Tuning a nanobody against a medaka V-set domain protein

The starting design was a nanobody seated across strands and neighboring loops of an immunoglobulin V-set domain-containing protein from Oryzias latipes. The structures and all effects on binding were computed from a model's assessment of the interface, not measured.

Target sequence: SSFAFLYEINIEGFEGEQTSFLCSHKLASSRKKYFCKDPCNKDEDILATVVPGGRTVKGRLSLKDFGDGVFSVTFNPLQLSDTHLYYCAVERLGFVTYTSVDIRVQKGAWIIISSYYDLSYSVIYVLINWRENQLL

Starting nanobody: QVQLQESGGGLVQAGGSLRLSCAASGSIRSILVTGWYRQAPGKQRELLASIFADGRPYYADSVKDRFTISRDNAKNTVYLQINSLKPEDTAVYYCNSYAWTRSGYFTDYWGQGTQVTVSS

Computed backbone of the complex, before any changes:
Amino acid sequence: SSFAFLYEINIEGFEGEQTSFLCSHKLASSRKKYFCKDPCNKDEDILATVVPGGRTVKGRLSLKDFGDGVFSVTFNPLQLSDTHLYYCAVERLGFVTYTSVDIRVQKGAWIIISSYYDLSYSVIYVLINWRENQLL
Amino acid sequence: QVQLQESGGGLVQAGGSLRLSCAASGSIRSILVTGWYRQAPGKQRELLASIFADGRPYYADSVKDRFTISRDNAKNTVYLQINSLKPEDTAVYYCNSYAWTRSGYFTDYWGQGTQVTVSS
């Protein structure tokens, strides 16, 4: 089948936490959308499928379609075994468009040393969120 | 976190109109998309319209000619104007926002819903 990549998403997360991100594809409002594991060339690689406006839950993974080609992918919780290359995929007439998603899951070491590394990690998250909140 | 409160529902005769409001409070600058949904008795909740952070709207085909979604940033409120109402529009209407939490992830927040009842 033919492939077209729209953009790349890099996710870093910690074991035991939730992560969620958006996939967006133009002209995909009425299209079937799915999330798959690399190489995404067999039915068994497809982890979950969502219809327009719908929501699908498969174990720790959920997909929610917000319309206009936008859907979320949520892991709750992340596990170390979730570290992998994935794709957000939209079925088109005669081809599939993909957005690659590289998920890297780290051990929850910062949870164990949280009094020091949570403070550092929280500061980084607060600064990033503060900067984004200022721009919005 | 984000809190959502719907209002504006009620009893209306067929052919009438209502304006539903979804007032947001809390971490409102972290909202990426807000959607209006409805759920009739015995049916699944369905997406009607969405409005994204950049103001772009989306409408489900079933309602695109009759419903309009809009946002007032000064009031942190998303509106759903519902016109030419039919008895089959009778449902509980909910708003939902996909937003960043203080715990470092995005999640959905739901309001409690507002009832719309359309009589003949």

Numbering is sequential along each chain. The nanobody's V33, L47, F52 and Y98 gathered around target F66, while its R56 and D108 formed salt bridges with target D68 and K64, respectively. Each candidate was built on the incumbent, the best design so far, and compared with it.

Candidate 1 paired R29K, at a CDR1 position without lasting contact, with F106W in CDR3, where the backbone hydrogen-bonded to target Q18. For predicted binding, the pair was neutral and was not kept. W106 retained that bond and leaned on target S20 in a shifted pose, apparently gaining little from its bulk.

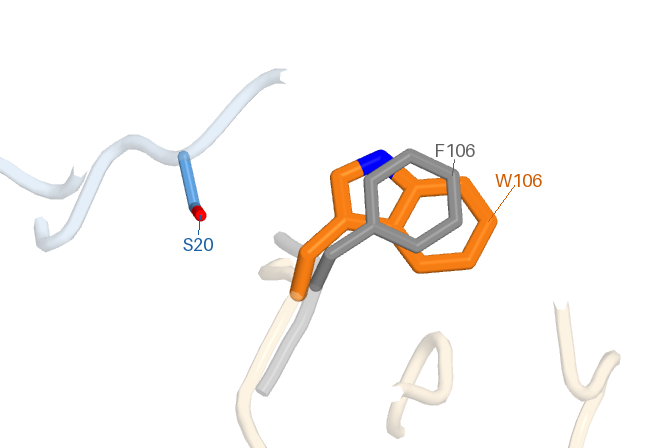
F106W beside target S20, with the old side chain gray, the new one orange and target residues blue. Each close-up shows one of several predicted models, with close polar atoms joined by dashes; some don't hold up in repeat predictions, and the text doesn't count them.

Candidate 2 combined P57K, Y98F and F106N. P57 had no steady partner, Y98 hydrogen-bonded to target S20 and touched L22, F66 and S72, and F106 bonded to target Q18. Modelled binding held steady, so the incumbent stayed. The pose shifted, F98 kept packing without its hydrogen bond, and N106's backbone bonded to target S20, perhaps compensating.

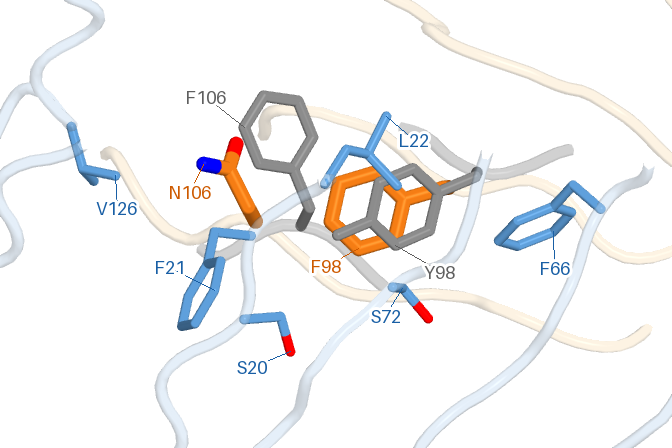
Y98F and F106N near target S20, F21, L22, F66 and S72.

Candidate 3 joined R29F, at the noncontacting position, to Y105F, where tyrosine rested on target Q18. Grafting them on greatly loosened the predicted grip. No reliable pose emerged, and the old contacts do not explain so large a drop.

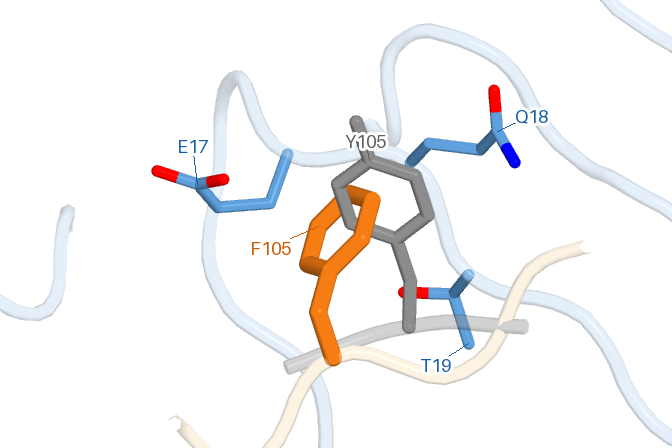
Y105F near target E17, Q18 and T19.

Candidate 4 carried R56G and N96F, replacing a salt bridge to target D68 and a hydrogen bond to target K64. The pair seemed strongly unfavorable to computed binding. The nanobody could not be placed confidently, plausibly because two polar anchors went at once.

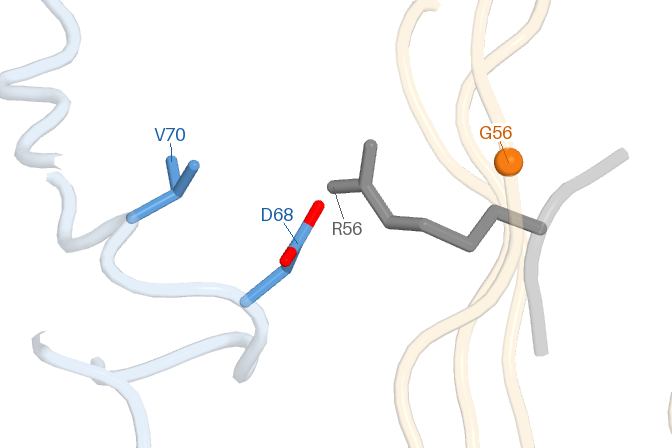
R56G near target D68 and V70.

Candidate 5 made Y58F, where the CDR2 ring lay against target G67 and D68, and F106N, where the backbone held target Q18. The swaps were predicted to be beneficial, and both entered the incumbent. F58 packed as before. N106 kept its backbone bond, touched target S20 and hydrogen-bonded to that residue's backbone, although N96 lost target K64. A small amide probably suits this exposed backbone, but neither swap was tested alone.

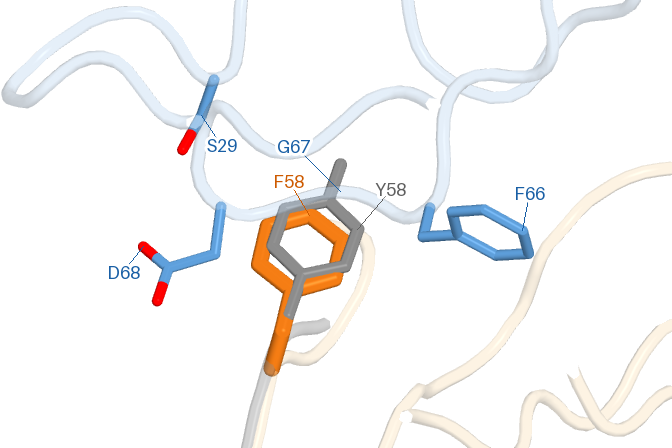
Y58F near target S29, F66, G67 and D68.

Candidate 6 tried R56I and Y98F. R56 had bridged to target D68, and Y98 had hydrogen-bonded to target S20 and the F21 backbone. Predicted binding deteriorated sharply. There was no trustworthy pose, possibly because neither hydrophobic replacement could supply those polar links.

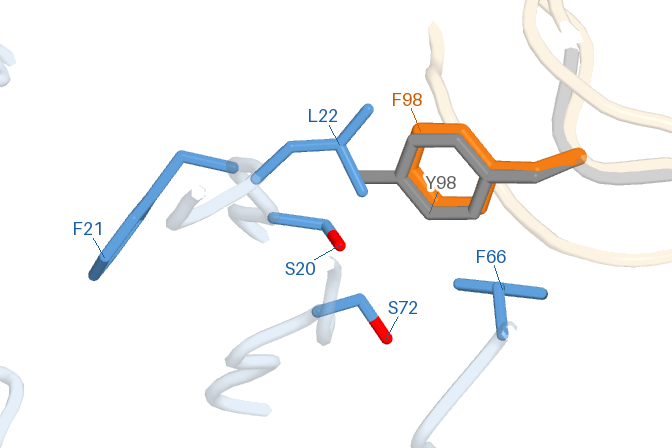
Y98F overlaid on the earlier pose, near target S20, F21, L22, F66 and S72.

Candidate 7 brought Y105D, where the ring touched target Q18, and D108V, at the salt bridge to target K64. Adding them left the modelled grip far weaker. The pose was uncertain. Valine cannot pair with lysine, and D105 may have been repelled by nearby target E17.

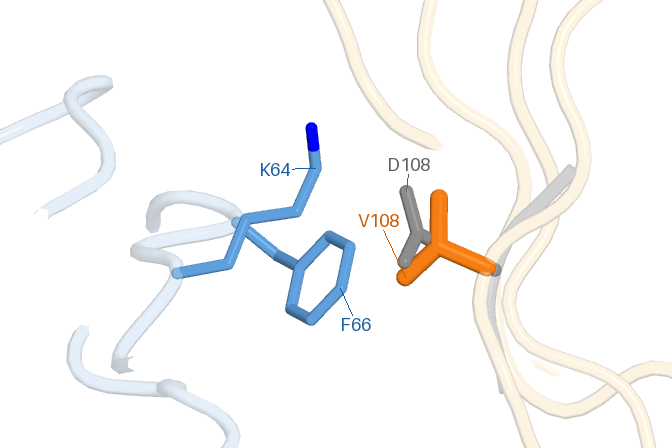
D108V overlaid on the earlier pose, near target K64 and F66.

Candidate 8 combined V33F, F58S and N106Y. V33 had touched target F66, F58 target G67 and D68, and N106 target Q18 and S20. The trio appeared highly unfavorable in the prediction. With no dependable pose, I can only suspect crowding by two new rings and lost packing at position 58.

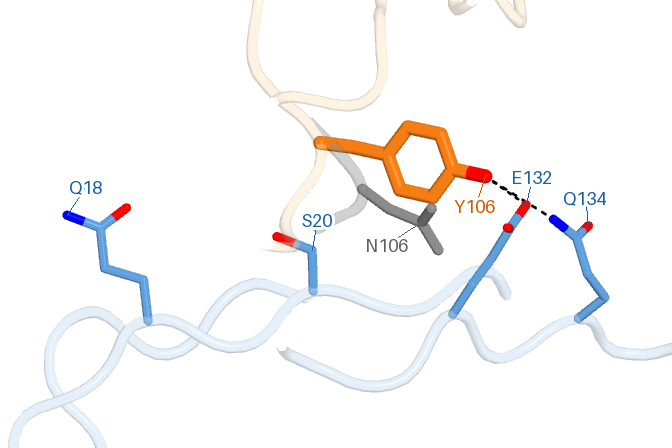
N106Y near target Q18, S20, E132 and Q134.

Candidate 9 paired F58Y, against target G67 and D68, with Y98F, at the hydrogen bonds to target S20 and F21. For computed binding, this was very detrimental. Both rings still packed, but F98 made neither bond. Y105 and N106 also let go of target Q18, while T107 bonded to it. The missing hydroxyl at 98 may have unsettled CDR3, though the nearly identical candidate 2 had matched the starting design.

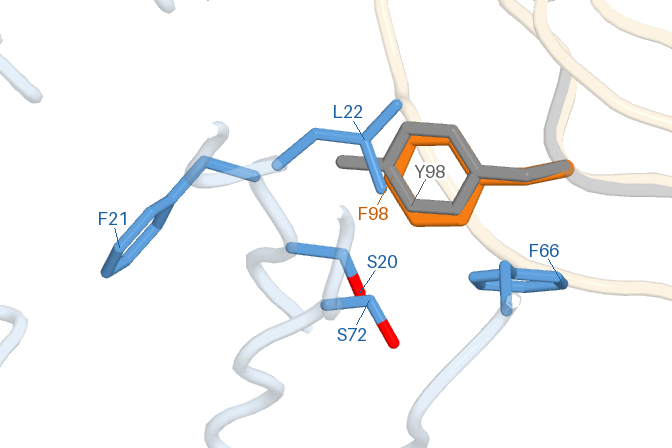
Y98F near target S20, F21, L22, F66 and S72, with the old binder overlaid on the new pose.

Candidate 10 introduced F58L and Y105R, replacing the ring on target G67 and D68 and the ring on target Q18. Expected binding fell far below the incumbent's. No clear pose was found; leucine may fit the glycine-containing patch less well than a flat ring.

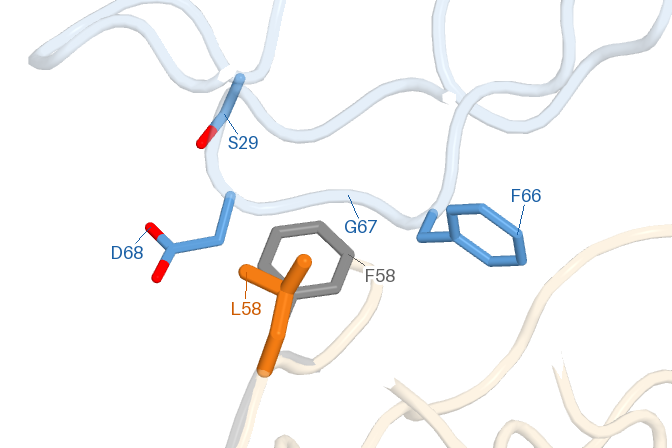
F58L overlaid on the earlier pose, near target S29, F66, G67 and D68.

Candidate 11 made S50P and N106G, at residues that hydrogen-bonded to the target backbone at F66 and S20, respectively. Together they slackened the predicted grip severely. Placement was unreliable, perhaps because neither proline nor glycine offers a hydrogen-bonding side chain, and both can alter backbone shape.

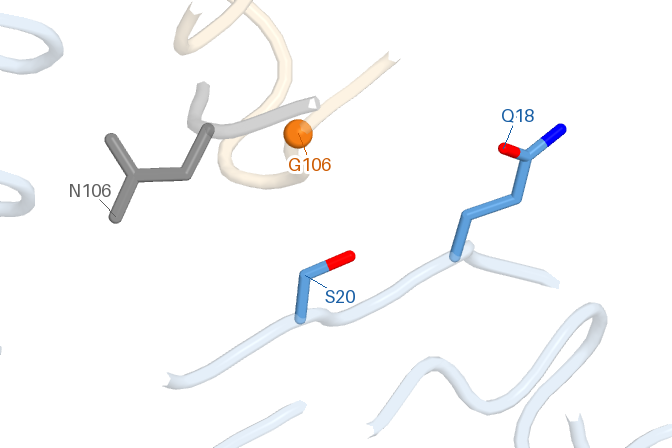
N106G near target Q18 and S20.

Candidate 12 coupled F58T, at the contact with target G67 and D68, to R102E, which replaced a noncontacting residue. The combination looked very unfavorable to modelled binding. It gave no convincing pose. Losing the ring again was a plausible cause, though the charge reversal could have contributed.

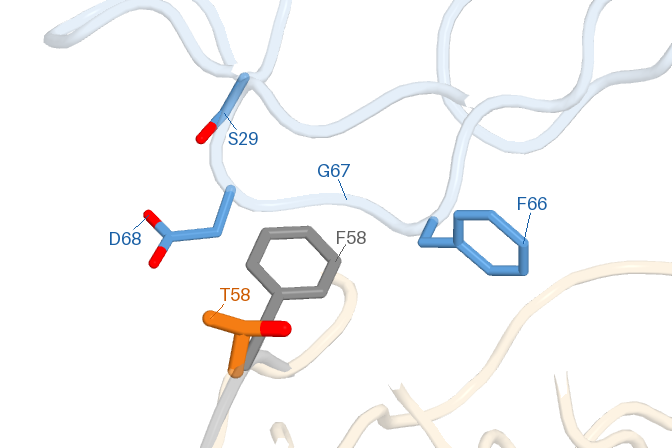
F58T overlaid on the earlier pose, near target S29, F66, G67 and D68.

Candidate 13 carried W100Q and Y105K. W100 had no lasting contact, and Y105 lay on target Q18. For predicted binding, the pair was beneficial, and both swaps were carried forward. Neither new residue touched the target steadily, so contacts do not explain the gain, although lysine may complement nearby target E17.

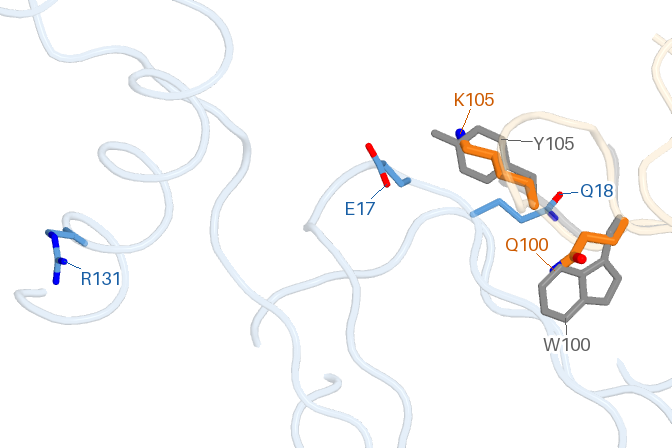
Y105K and W100Q near target E17, Q18 and R131.

Candidate 14 tried D54N, at a CDR2 position without a partner, and F58Y, against target G67 and D68. Computed binding worsened steeply. The pose was unresolved, and the earlier contacts offer no clear reason why such conservative swaps cost so much.

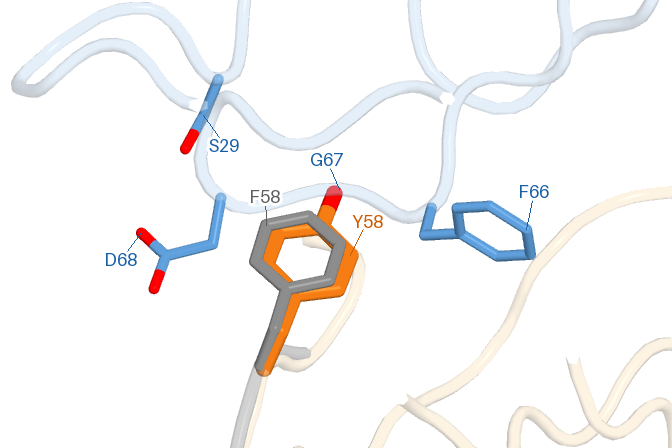
F58Y overlaid on the earlier pose, near target S29, F66, G67 and D68.

Candidate 15 combined A53S, F58Y and A99L. Neither alanine had a steady contact, while F58 lay on target G67 and D68. Grafting these on improved the predicted grip, and all three joined the incumbent. S53 and L99 found no partners, and Y58 packed as before. Elsewhere, R56 settled against target D68, N96 regained target K64, and T107 bonded to target Q18. The alanine replacements may have adjusted the loops, since F58Y had also appeared in two losing candidates.

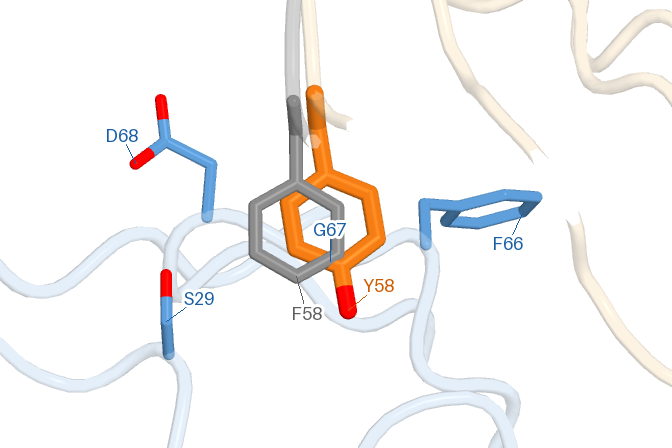
F58Y near target S29, F66, G67 and D68.

Candidate 16 made L32W, F52L and G104L. L32 had touched target L22, F52 had covered target F66, D68 and V70, and G104 had no regular contact. The set seemed deeply unfavorable to predicted binding. No credible pose resulted; added bulk, a lost ring or a stiffer CDR3 could each be responsible.

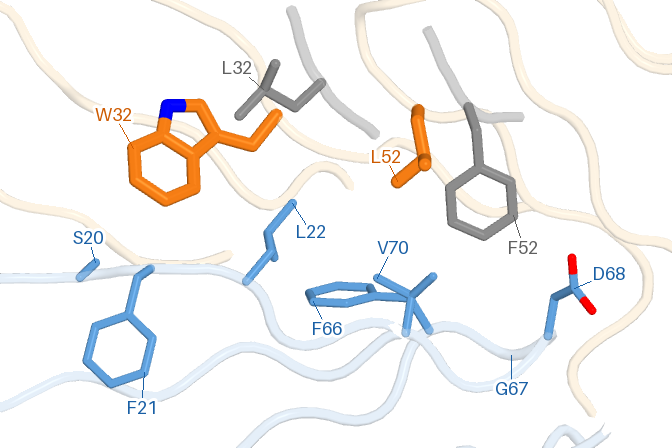
F52L and L32W near target L22, F66, D68 and V70.

Candidate 17 paired R56Y, at the salt bridge to target D68, with N106S, at the bonds to target Q18 and S20. For modelled binding, this was highly detrimental. Y56 touched target D68 without pairing charges, S106 kept only its backbone bond to target Q18, and F52 lost target F66. The missing charge and serine's shorter reach probably weakened separate parts of the interface.

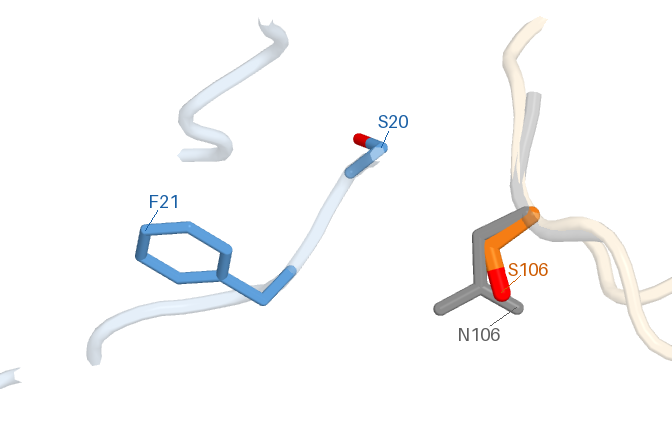
N106S near target S20 and F21.

The best design overall was candidate 15, predicted to bind far better than the start. It carried A53S, A99L, W100Q, Y105K and F106N, with position 58 back to tyrosine. In its confidently modelled interface, K105 formed a salt bridge with target E17.

Final nanobody: QVQLQESGGGLVQAGGSLRLSCAASGSIRSILVTGWYRQAPGKQRELLASIFSDGRPYYADSVKDRFTISRDNAKNTVYLQINSLKPEDTAVYYCNSYLQTRSGKNTDYWGQGTQVTVSS

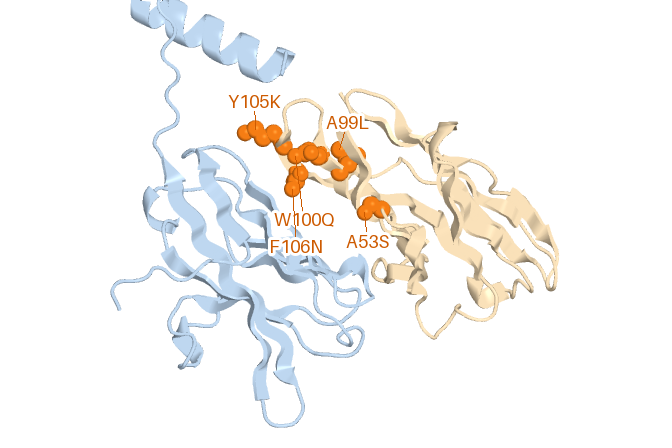
The final complex, with the target pale blue, the binder pale orange and side chains that differ from the start as orange spheres.

For this target, the predictions favor a hydrophobic center, with the binder's V33, L47, F52 and Y98 around target F66 and its L32 on target L22. They favor tyrosine at binder position 98, where it both packs and hydrogen-bonds, and an aromatic ring at 58, either phenylalanine or tyrosine depending on the accompanying swaps. Around that center, the preferred binder reaches the target's backbone with small polar S50 and N106, bonds N96 to target K64 and T107 to target Q18, and matches R56, D108 and K105 to target D68, K64 and E17, respectively. The predictions argue against removing the charges at 56 or 108, putting nonaromatic residues at 58, shortening N106, or enlarging L32 and V33. Because every candidate carried several swaps, each of these single-position preferences remains an inference.